Nanobody design review: an Agaricales peptidase S26 domain-containing protein

The target is a peptidase S26 domain-containing protein from Agaricales.

Target sequence: MWMRRSTCWTLLRTTRSYSWRPFRDVGGPLALSKRVAVRTLKVLNFLFAVHLFTTYVGRASFMSGPSMLPTLANSGEIVIEDCLTYRLFPSALARGDLITLESPIAPGRIICKRLIGLPGDIVCVDPTGEVAPSEEHVIVPKGHIWISGDNAAASRDSRMYGPVPIGLVKGRLFARIWPPRSFTVFKNETTYIQSS

Starting nanobody, numbered sequentially rather than by an antibody scheme: EVQLVESGGGVVQPGGSLRLSCAASGSISNFFLMAWYRQAPGKQRELVALINDVGHTNSADSVKGRFTISRVNAKDTVYLQMNSLRPEDTALYYCYMLYVSGYSYKDYWGQGTLVTVSS

In silico complex, binder last:
């Protein structure tokens, strides 16, 4: 008499399967609408995940402007930025790193400069003497960095507005990936020489 | 939440002087950058002078030696002393302040004060 359990279970299975199947077979416009909705949500979830990754981990960025010549061309280059390691490890930012940051004088604009001085460093304000006396020096305050463009004549940087808070940093350049002919991984081999 | 109120604008003859004031509704001692911008009719807004949290100052080449920026933290006020005014200095002058805390930042703008230099 064990077959009574199977009969009851079969009726419950059949009822669930039958009601579910007719809905699928007959609901063409509704089934299509659900399929479009699911695909739309998957696309939006992917775009959101891409947004989070490019904000907090790493991103590709178009470079423009004359301030980093000849290291970066005036236009037409794409770089990969590291957005994570300097946030996890504050000591990961080093003298000679190429960084992107929020412009202190144009909020909403992201600029690219070279990190010249870390907290406690004695830096020459303008070694060329064009913007400030060549003998003028500043000690970089705690929580600040000194930044400069590689093209001094075309760069608005710490020579103009002084040391900047580290909190303005948005990323560190890792590599140039475009044009492919100019592929380069940026190595931190730049030496800053103080004139004190 | 911080509000900036400019004052001291007006009409002055060429060669005259004005002092603009920018009073903040909160303490400015924690702000990274304070600056004055100006916008003449039909022109883009341009930076005039800046002062940072360590007292470093700079000014645009067009106003070099004529304009001086300063701050008084006890009054929560930033000043722009404008000397030897020229007709080309006629513009709406804006106060700007940038607050930075950790990785957060916020910019604040005043409504502007008009400076007219005419004979």
């Amino acid at each position: 008499m064990w077959m009574r359990r199977s009969t009851c279970w079969t009726l419950l299975r059949t009822t669930r399967s039958y009601s579910w199947r007719p809905f699928r077979d007959v609901g063409g416009p509704l089934a299509l609408s659900k399929r479009v909705a699911v695909r739309t949500l998957k696309v939006l979830n992917f775009l959101f995940a891409v947004h989070l990754f490019t904000t907090y981990v790493g991103r590709a960025s178009f470079m423009s402007g004359p301030s980093m010549l000849p290291t970066l061309a005036n236009s037409g280059e794409i770089v990969i930025e590291d957005c994570l390691t300097y946030r996890l490890f504050p000591s990961a930012l080093a003298r000679g790193d190429l960084i992107t940051l929020e412009s202190p004088i144009a909020p909403g604009r992201i600029i690219c400069k070279r990190l010249i001085g870390l907290p406690g460093d004695i830096v020459c304000v303008d070694p060329t003497g064009e913007v400030a006396p060549s003998e003028e020096h500043v000690i970089v305050p705690k929580g600040h960095i000194w930044i400069s463009g590689d093209n001094a004549a075309a760069s608005r940087d710490s020579r103009m507005y002084g040391p900047v808070p580290i909190g303005l940093v948005k990323g560190r350049l890792f590599a140039r990936i475009w044009p492919p002919r100019s592929f380069t991984v940026f190595k931190n081999e730049t030496t800053y020489i103080q004139s004190s | 939440e911080v509000q900036l109120v400019e004052s001291g604008g007006g009409v002055v003859q060429p060669g005259g002087s004005l002092r603009l004031s920018c009073a903040a509704s909160g303490s400015i001692s924690n702000f990274f950058l304070m600056a004055w911008y100006r916008q003449a009719p039909g022109k883009q807004r341009e930076l005039v002078a800046l002062i940072n949290d360590v007292g470093h100052t700079n000014s645009a080449d067009s106003v070099k030696g004529r304009f001086t920026i300063s701050r008084v933290n006890a009054k929560d006020t930033v000043y722009l002393q404008m000397n030897s005014l020229r007709p080309e200095d006629t513009a709406l002058y804006y106060c700007y302040m940038l607050y930075v805390s950790g990785y957060s930042y916020k910019d604040y703008w005043g409504q502007g004060t008009l400076v007219t230099v005419s004979s």

All structures and outcomes here are computed rather than measured, and real binding may differ.

The first design swaps the nanobody's Leu33 to Met in CDR1, Asp53 to Asn and Val54 to Phe in CDR2, and Tyr103 to Met in CDR3, and is predicted to diminish binding greatly. Originally, Leu33 rests on target Pro104, Asp53 hydrogen bonds to target His144, Val54 grazes target Pro141 and Pro163, and Tyr103 lies against target Tyr86, Arg87 and Gly167. The altered nanobody cannot be placed reliably, and no single swap can be blamed.

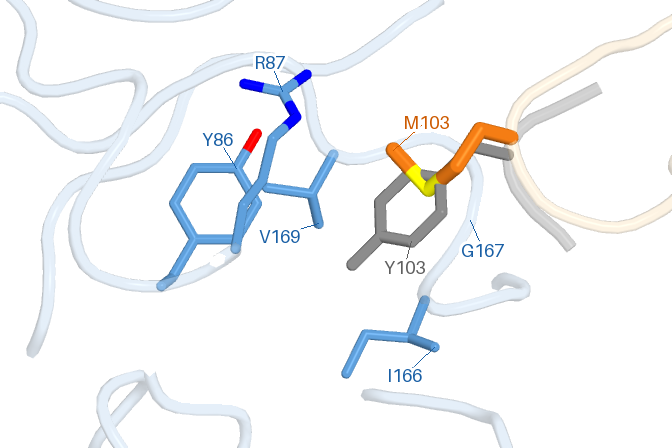
Binder Tyr103 to Met beside target Tyr86, Arg87 and Gly167, with the old side chain gray, the new one orange and target residues blue. Only one of the repeated predictions is pictured each time, with dashes for its possible hydrogen bonds; the text follows the consensus of the predictions, so the two can differ.

Swapping Asp53 to Gly in the starting nanobody is computed to be unfavorable. Glycine has no side chain to reach target His144 and may also loosen CDR2, but the modelled complex is too uncertain to show which matters.

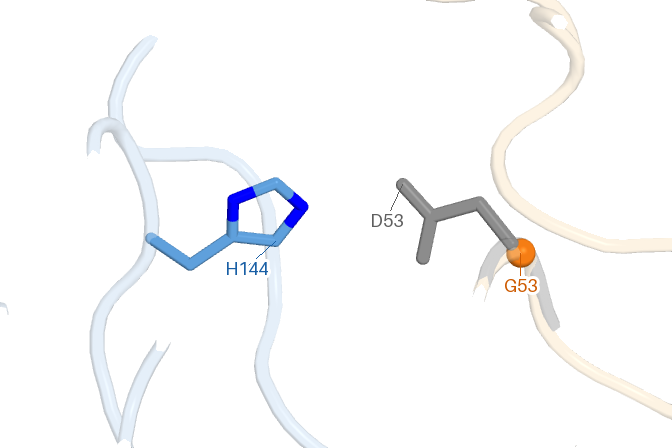
Binder Asp53 to Gly beside target His144.

Asp107 to His, in CDR3 of the starting nanobody, is predicted to boost binding. The aspartate contacts only target Pro107, whereas histidine also leans on target Glu102 and hydrogen bonds to it. Binder Leu98 gains contact with target Leu168 as well. Replacing a negative charge near a glutamate with a hydrogen bond donor plausibly explains the gain. This becomes the best design so far.

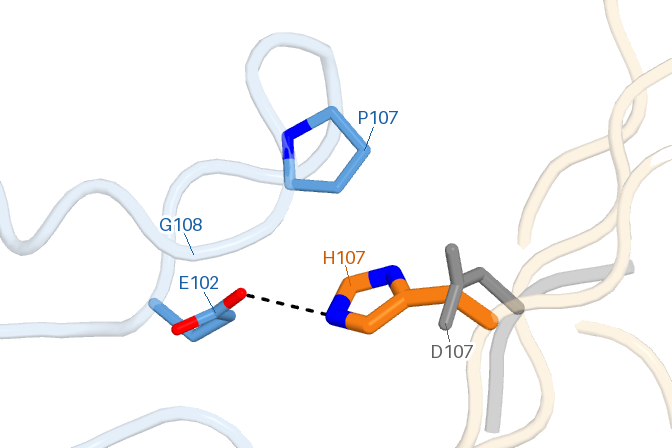
Binder Asp107 to His with target Glu102, Pro107 and Gly108.

With His107 in place, Val54 to Asn leaves predicted binding about the same. Valine only brushes target Pro141, and asparagine is similarly tenuous against target Pro141, His144 and Pro163. Binder Tyr105 gains contact with target Lys170, without evident benefit. Neither residue at 54 seems to contribute much, and valine stays.

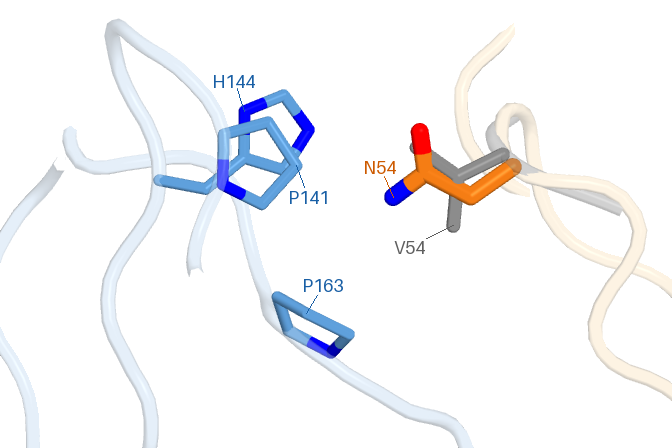
Binder Val54 to Asn near target Pro141, His144 and Pro163.

In CDR2, Asn58 to Leu is computed to be strongly unfavorable. Asparagine sits against target Met160 and hydrogen bonds to its backbone. Leucine is similar in size but its side chain cannot make that bond, a likely cause of the loss, although no dependable structure emerges to confirm it.

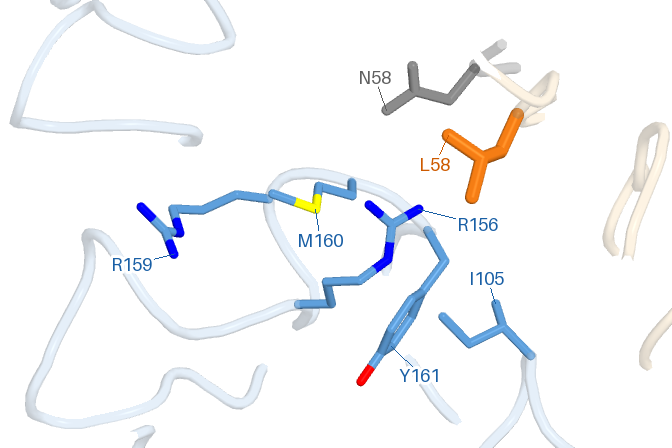
Binder Asn58 to Leu with target Arg159, Met160 and Tyr161.

Shortening Leu50 to Val, also in CDR2, is predicted to diminish binding sharply. Leucine fits against target Met160 and Tyr161, while valine hardly reaches Met160. Binder Asn52 and His56 lose their hydrogen bonds to this stretch of target backbone, and binder Leu33 leaves target Pro104. Leucine's reach appears to seat the surrounding interface, and it is retained.

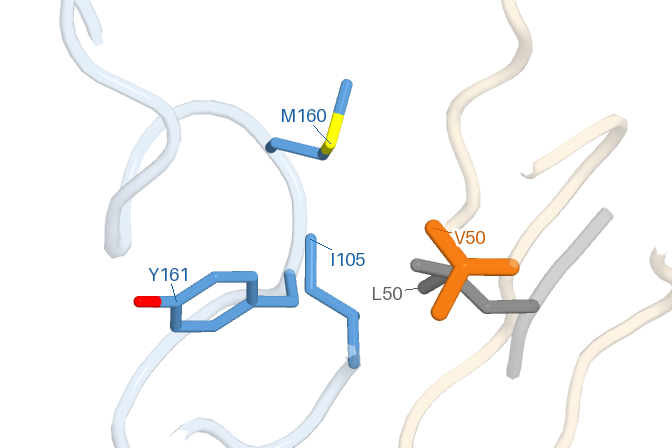
Binder Leu50 to Val with target Ile105, Met160 and Tyr161.

Enlarging Val100 to Phe in CDR3 is computed to be very unfavorable. Both side chains contact target Pro165, Gly167 and Leu168, but with phenylalanine present, binder Tyr103 comes away from target Tyr86 and Arg87. The ring finds no new partner, and its bulk probably displaces the neighbouring part of the loop.

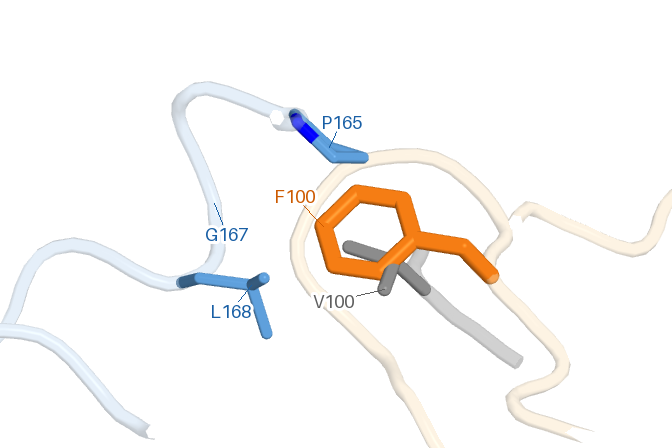
Binder Val100 to Phe beside target Pro165, Gly167 and Leu168.

The next design swaps Phe32 to Tyr in CDR1 and is computed to be favorable. The ring stays on target Pro104, Val164 and Pro165, gives up close contact with target Pro163 and Leu168, and gains a hydrogen bond to the Pro163 backbone. The added hydroxyl likely anchors a ring already suited to this proline-rich surface. Tyr32 joins His107 in the best design so far.

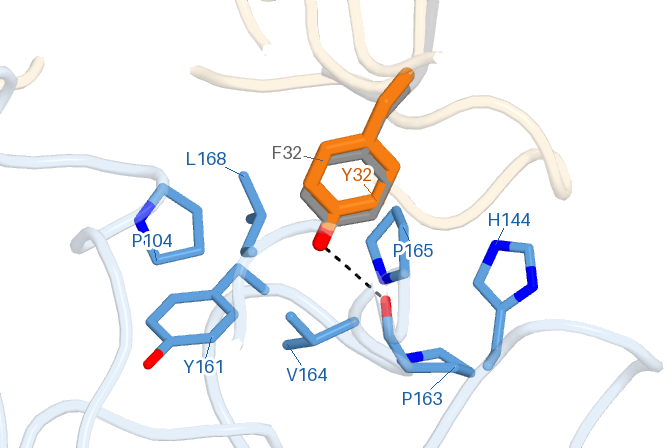
Binder Phe32 to Tyr among target Pro104, Pro163, Val164 and Pro165.

Four CDR2 swaps made together, Asn52 to Thr, Asp53 to Lys, Val54 to Phe and His56 to Arg, are predicted to boost binding. Positions 52 and 53 lose their hydrogen bonds, to the target's Tyr161 backbone and His144 respectively, and now only skim those residues. In exchange, Phe54 lies against target Pro141, His144 and Pro163, a patch valine scarcely reached. Arg56 keeps histidine's contact with target Tyr161 and its bond to the Met160 backbone. It leaves target Gly162 but adds a bond to the target's Arg159 backbone and a salt bridge with its Glu136.

The broad ring and the long, positive arginine plausibly outweigh the lost bonds, though this design alone cannot divide the credit. All four swaps are carried into the best design so far.

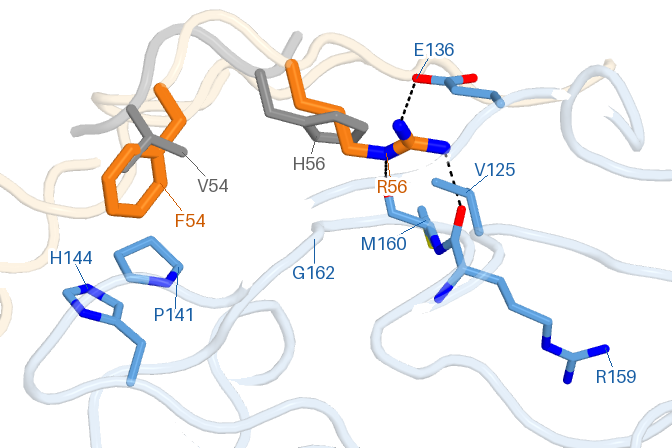
Binder His56 to Arg and Val54 to Phe with target Glu136, Pro141, His144, Arg159 and Met160.

Combining Leu33 to Phe, Asn58 to Gln, and the CDR3 swaps Tyr96 to Lys and Tyr105 to Arg is computed to be highly unfavorable. Beforehand, Leu33 meets target Pro104, Asn58 bonds to target Met160, and Tyr96 rests on target Pro107. Tyr105 hydrogen bonds to target Glu102 and Lys170 and contacts target Leu168. All three loops change at once and no reliable arrangement results, so the cause is unresolved.

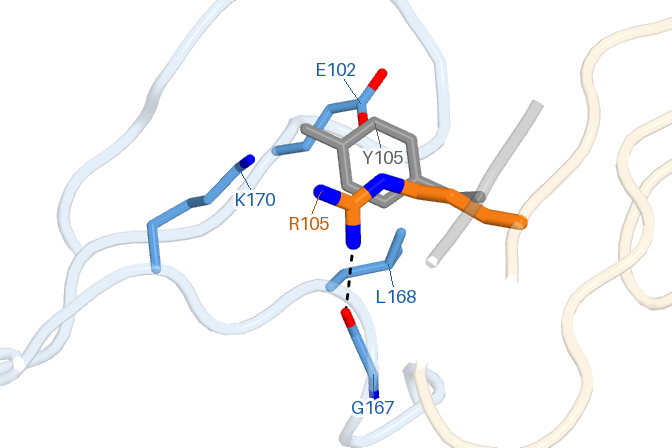
Binder Tyr105 to Arg with target Glu102, Leu168 and Lys170.

Another combination, Tyr32 to Leu, Phe54 to His, Asn58 to Met and Tyr103 to Glu, is predicted to diminish binding severely. It removes the groups that bond to the target backbone at Pro163 and Met160, makes the ring beside target Pro141 and His144 more polar, and replaces the ring on target Tyr86 with a charge. Any of these could contribute, and the new contacts are too uncertain to interpret.

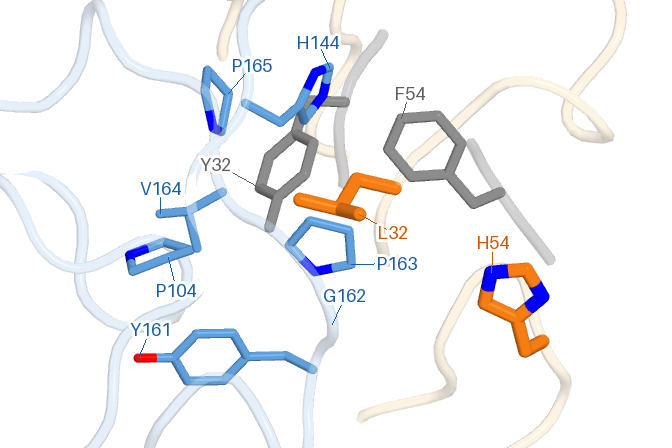
Binder Tyr32 to Leu and Phe54 to His near target Pro104, His144, Pro163 and Pro165.

On its own, Val100 to Asn is computed to be strongly unfavorable. Valine nestles against target Pro165, Gly167 and Leu168, whereas asparagine only grazes Pro165. Binder His107 loses its close fit against target Glu102, and a new bond from binder Tyr32 to the target's Tyr161 backbone does not compensate. Together with the phenylalanine result, this suggests a site for a side chain both small and nonpolar.

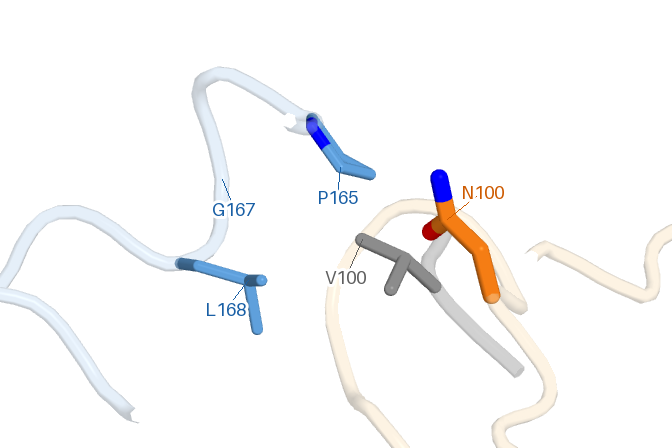
Binder Val100 to Asn beside target Pro165, Gly167 and Leu168.

Predicted binding is essentially unchanged by Gly102 to Ser in CDR3. Either residue makes only glancing contact with target Gly167, so the hydroxyl seems to find nothing useful. The swap is not kept.

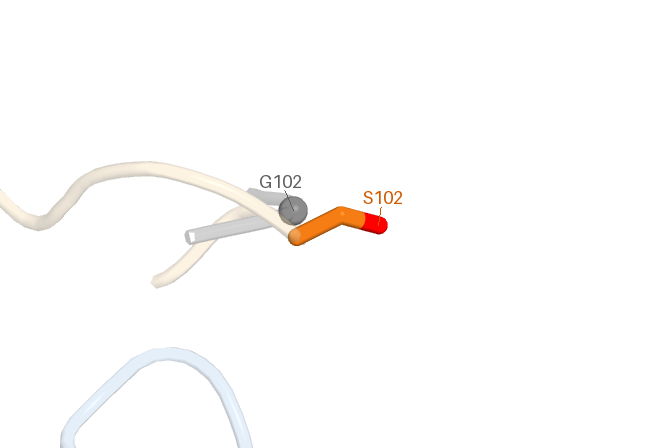
Binder Gly102 to Ser, with no target residue close enough to be drawn.

Phe54 to Asp is predicted to diminish binding. Where the ring covers target Pro141, His144 and Pro163, aspartate just brushes Pro163. Binder Tyr32 loses its close fit on that proline, and binder Arg56 loses its bond to target Arg159 while gaining contact with target Gly162. This single swap supports a real role for the ring in the remodelled CDR2.

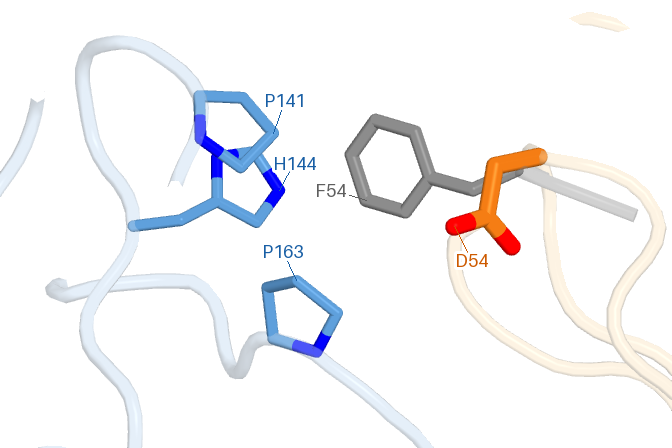
Binder Phe54 to Asp with target Pro141, His144 and Pro163.

Lys106 to Ser, in CDR3, is computed to be roughly neutral. Neither side chain engages the target consistently. Hydrogen bonds from binder Arg56 to target Arg159 and from binder Tyr105 to target Glu102 drop out, which suggests that those particular bonds are not decisive. Lysine stays.

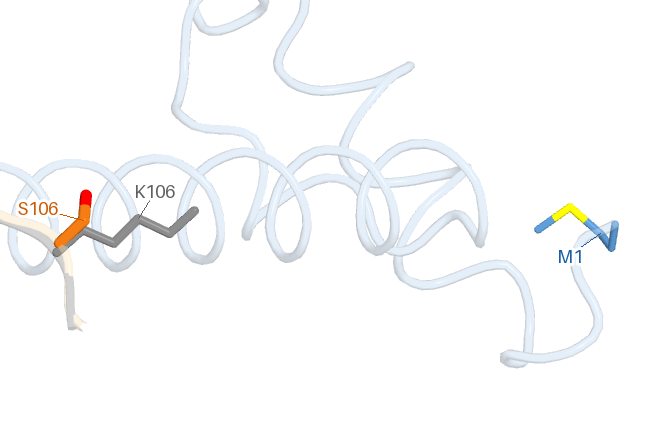
Binder Lys106 to Ser with target Met1.

Swapping Leu33 to Ile in CDR1 is computed to be unfavorable. Both isomers contact target Pro104, but their binder neighbours shift: Leu50 leaves target Tyr161, Leu98 leaves target Pro104, and Asn58 loses its bond to target Met160, although Tyr32 gains target Leu168. Branching next to the backbone may disturb this closely fitted cluster.

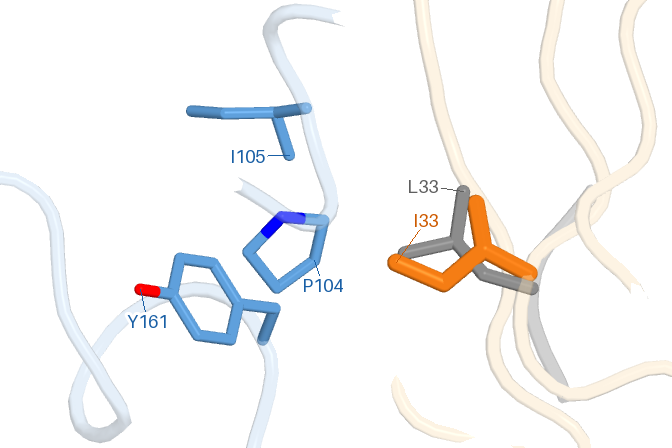
Binder Leu33 to Ile with target Pro104, Ile105 and Tyr161.

Leu33 to Val is likewise predicted to diminish binding. Valine scarcely reaches target Pro104, binder Leu50 and Leu98 lose the same contacts as with isoleucine, and binder Arg56 loses its bond to target Arg159. New contacts from binder Tyr32, Tyr37 and Leu50 to target Leu168, Pro107 and Ile105, respectively, do not make up for this. Leucine's shape seems to matter beyond its hydrophobicity.

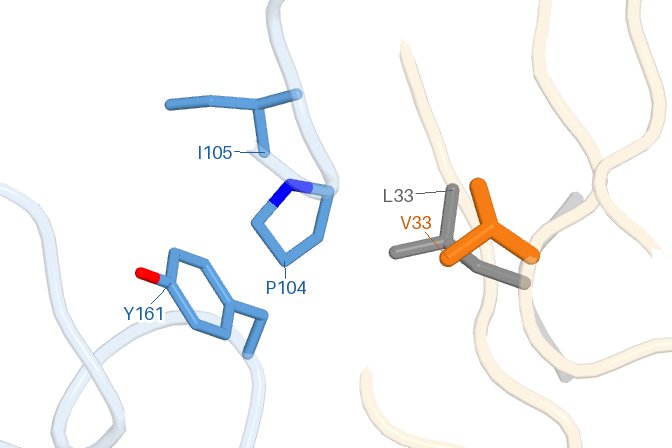
Binder Leu33 to Val with target Pro104, Ile105 and Tyr161.

Phe54 to Asn is computed to be strongly unfavorable. It removes the ring from target Pro141, His144 and Pro163, and the nanobody can no longer be positioned with confidence. Asparagine was tolerated here while binder Asn52 and Asp53 made their hydrogen bonds, so the remodelled loop may depend on the ring instead. The contacts do not explain why asparagine fares worse than aspartate.

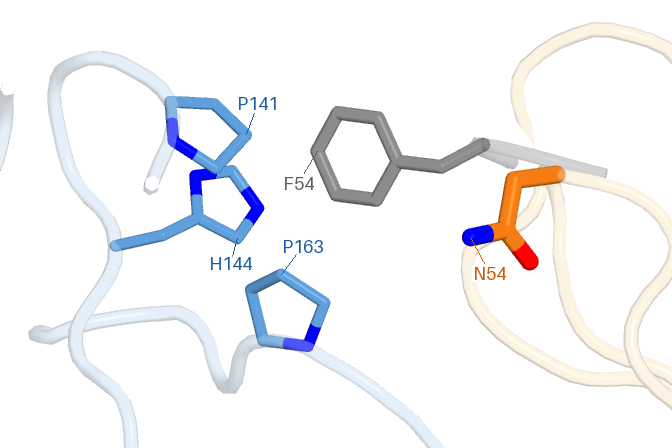
Binder Phe54 to Asn with target Pro141, His144 and Pro163.

The best design overall carries Phe32 to Tyr, Asn52 to Thr, Asp53 to Lys, Val54 to Phe, His56 to Arg and Asp107 to His. It is predicted to bind far better than the starting nanobody, and its interface is modelled with confidence.

Final sequence: EVQLVESGGGVVQPGGSLRLSCAASGSISNFYLMAWYRQAPGKQRELVALITKFGRTNSADSVKGRFTISRVNAKDTVYLQMNSLRPEDTALYYCYMLYVSGYSYKHYWGQGTLVTVSS

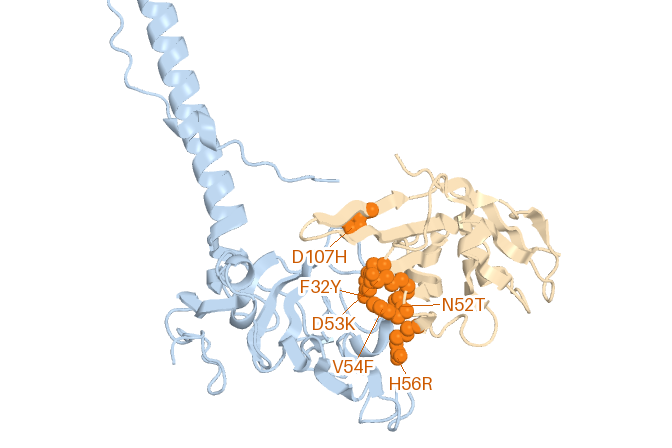
The whole final complex, with the target pale blue, the binder pale orange and side chains that differ from the start as orange spheres.

Against this target, the predictions favor well-fitted rings and nonpolar side chains on its proline-rich loops. That means tyrosine at binder position 32, spanning target Pro104 and Pro163 to Pro165 with a backbone hydrogen bond, and phenylalanine at 54, over target Pro141, His144 and Pro163. They favor leucine at 33 for target Pro104, leucine at 50 for target Met160 and Tyr161, and a compact valine at 100 for target Pro165, Gly167 and Leu168.

Around these, the predictions favor polar groups with specific partners: histidine at binder position 107 for target Glu102, and asparagine at 58 for the target's Met160 backbone. Arginine at 56 reaches target Glu136, though its benefit was never isolated. Binder Tyr96, Tyr103 and Tyr105 also line the interface, as does framework Tyr37, bonded to the target's Ile105 backbone, but none was tested alone.

The swaps to avoid, by these predictions, are isoleucine or valine at binder position 33, a shorter side chain at 50, glycine at 53, a nonpolar replacement at 58, a bulky or polar residue at 100, and a small polar residue at 54 once CDR2 is remodelled. Positions 102 and 106 accept serine but gain nothing from it.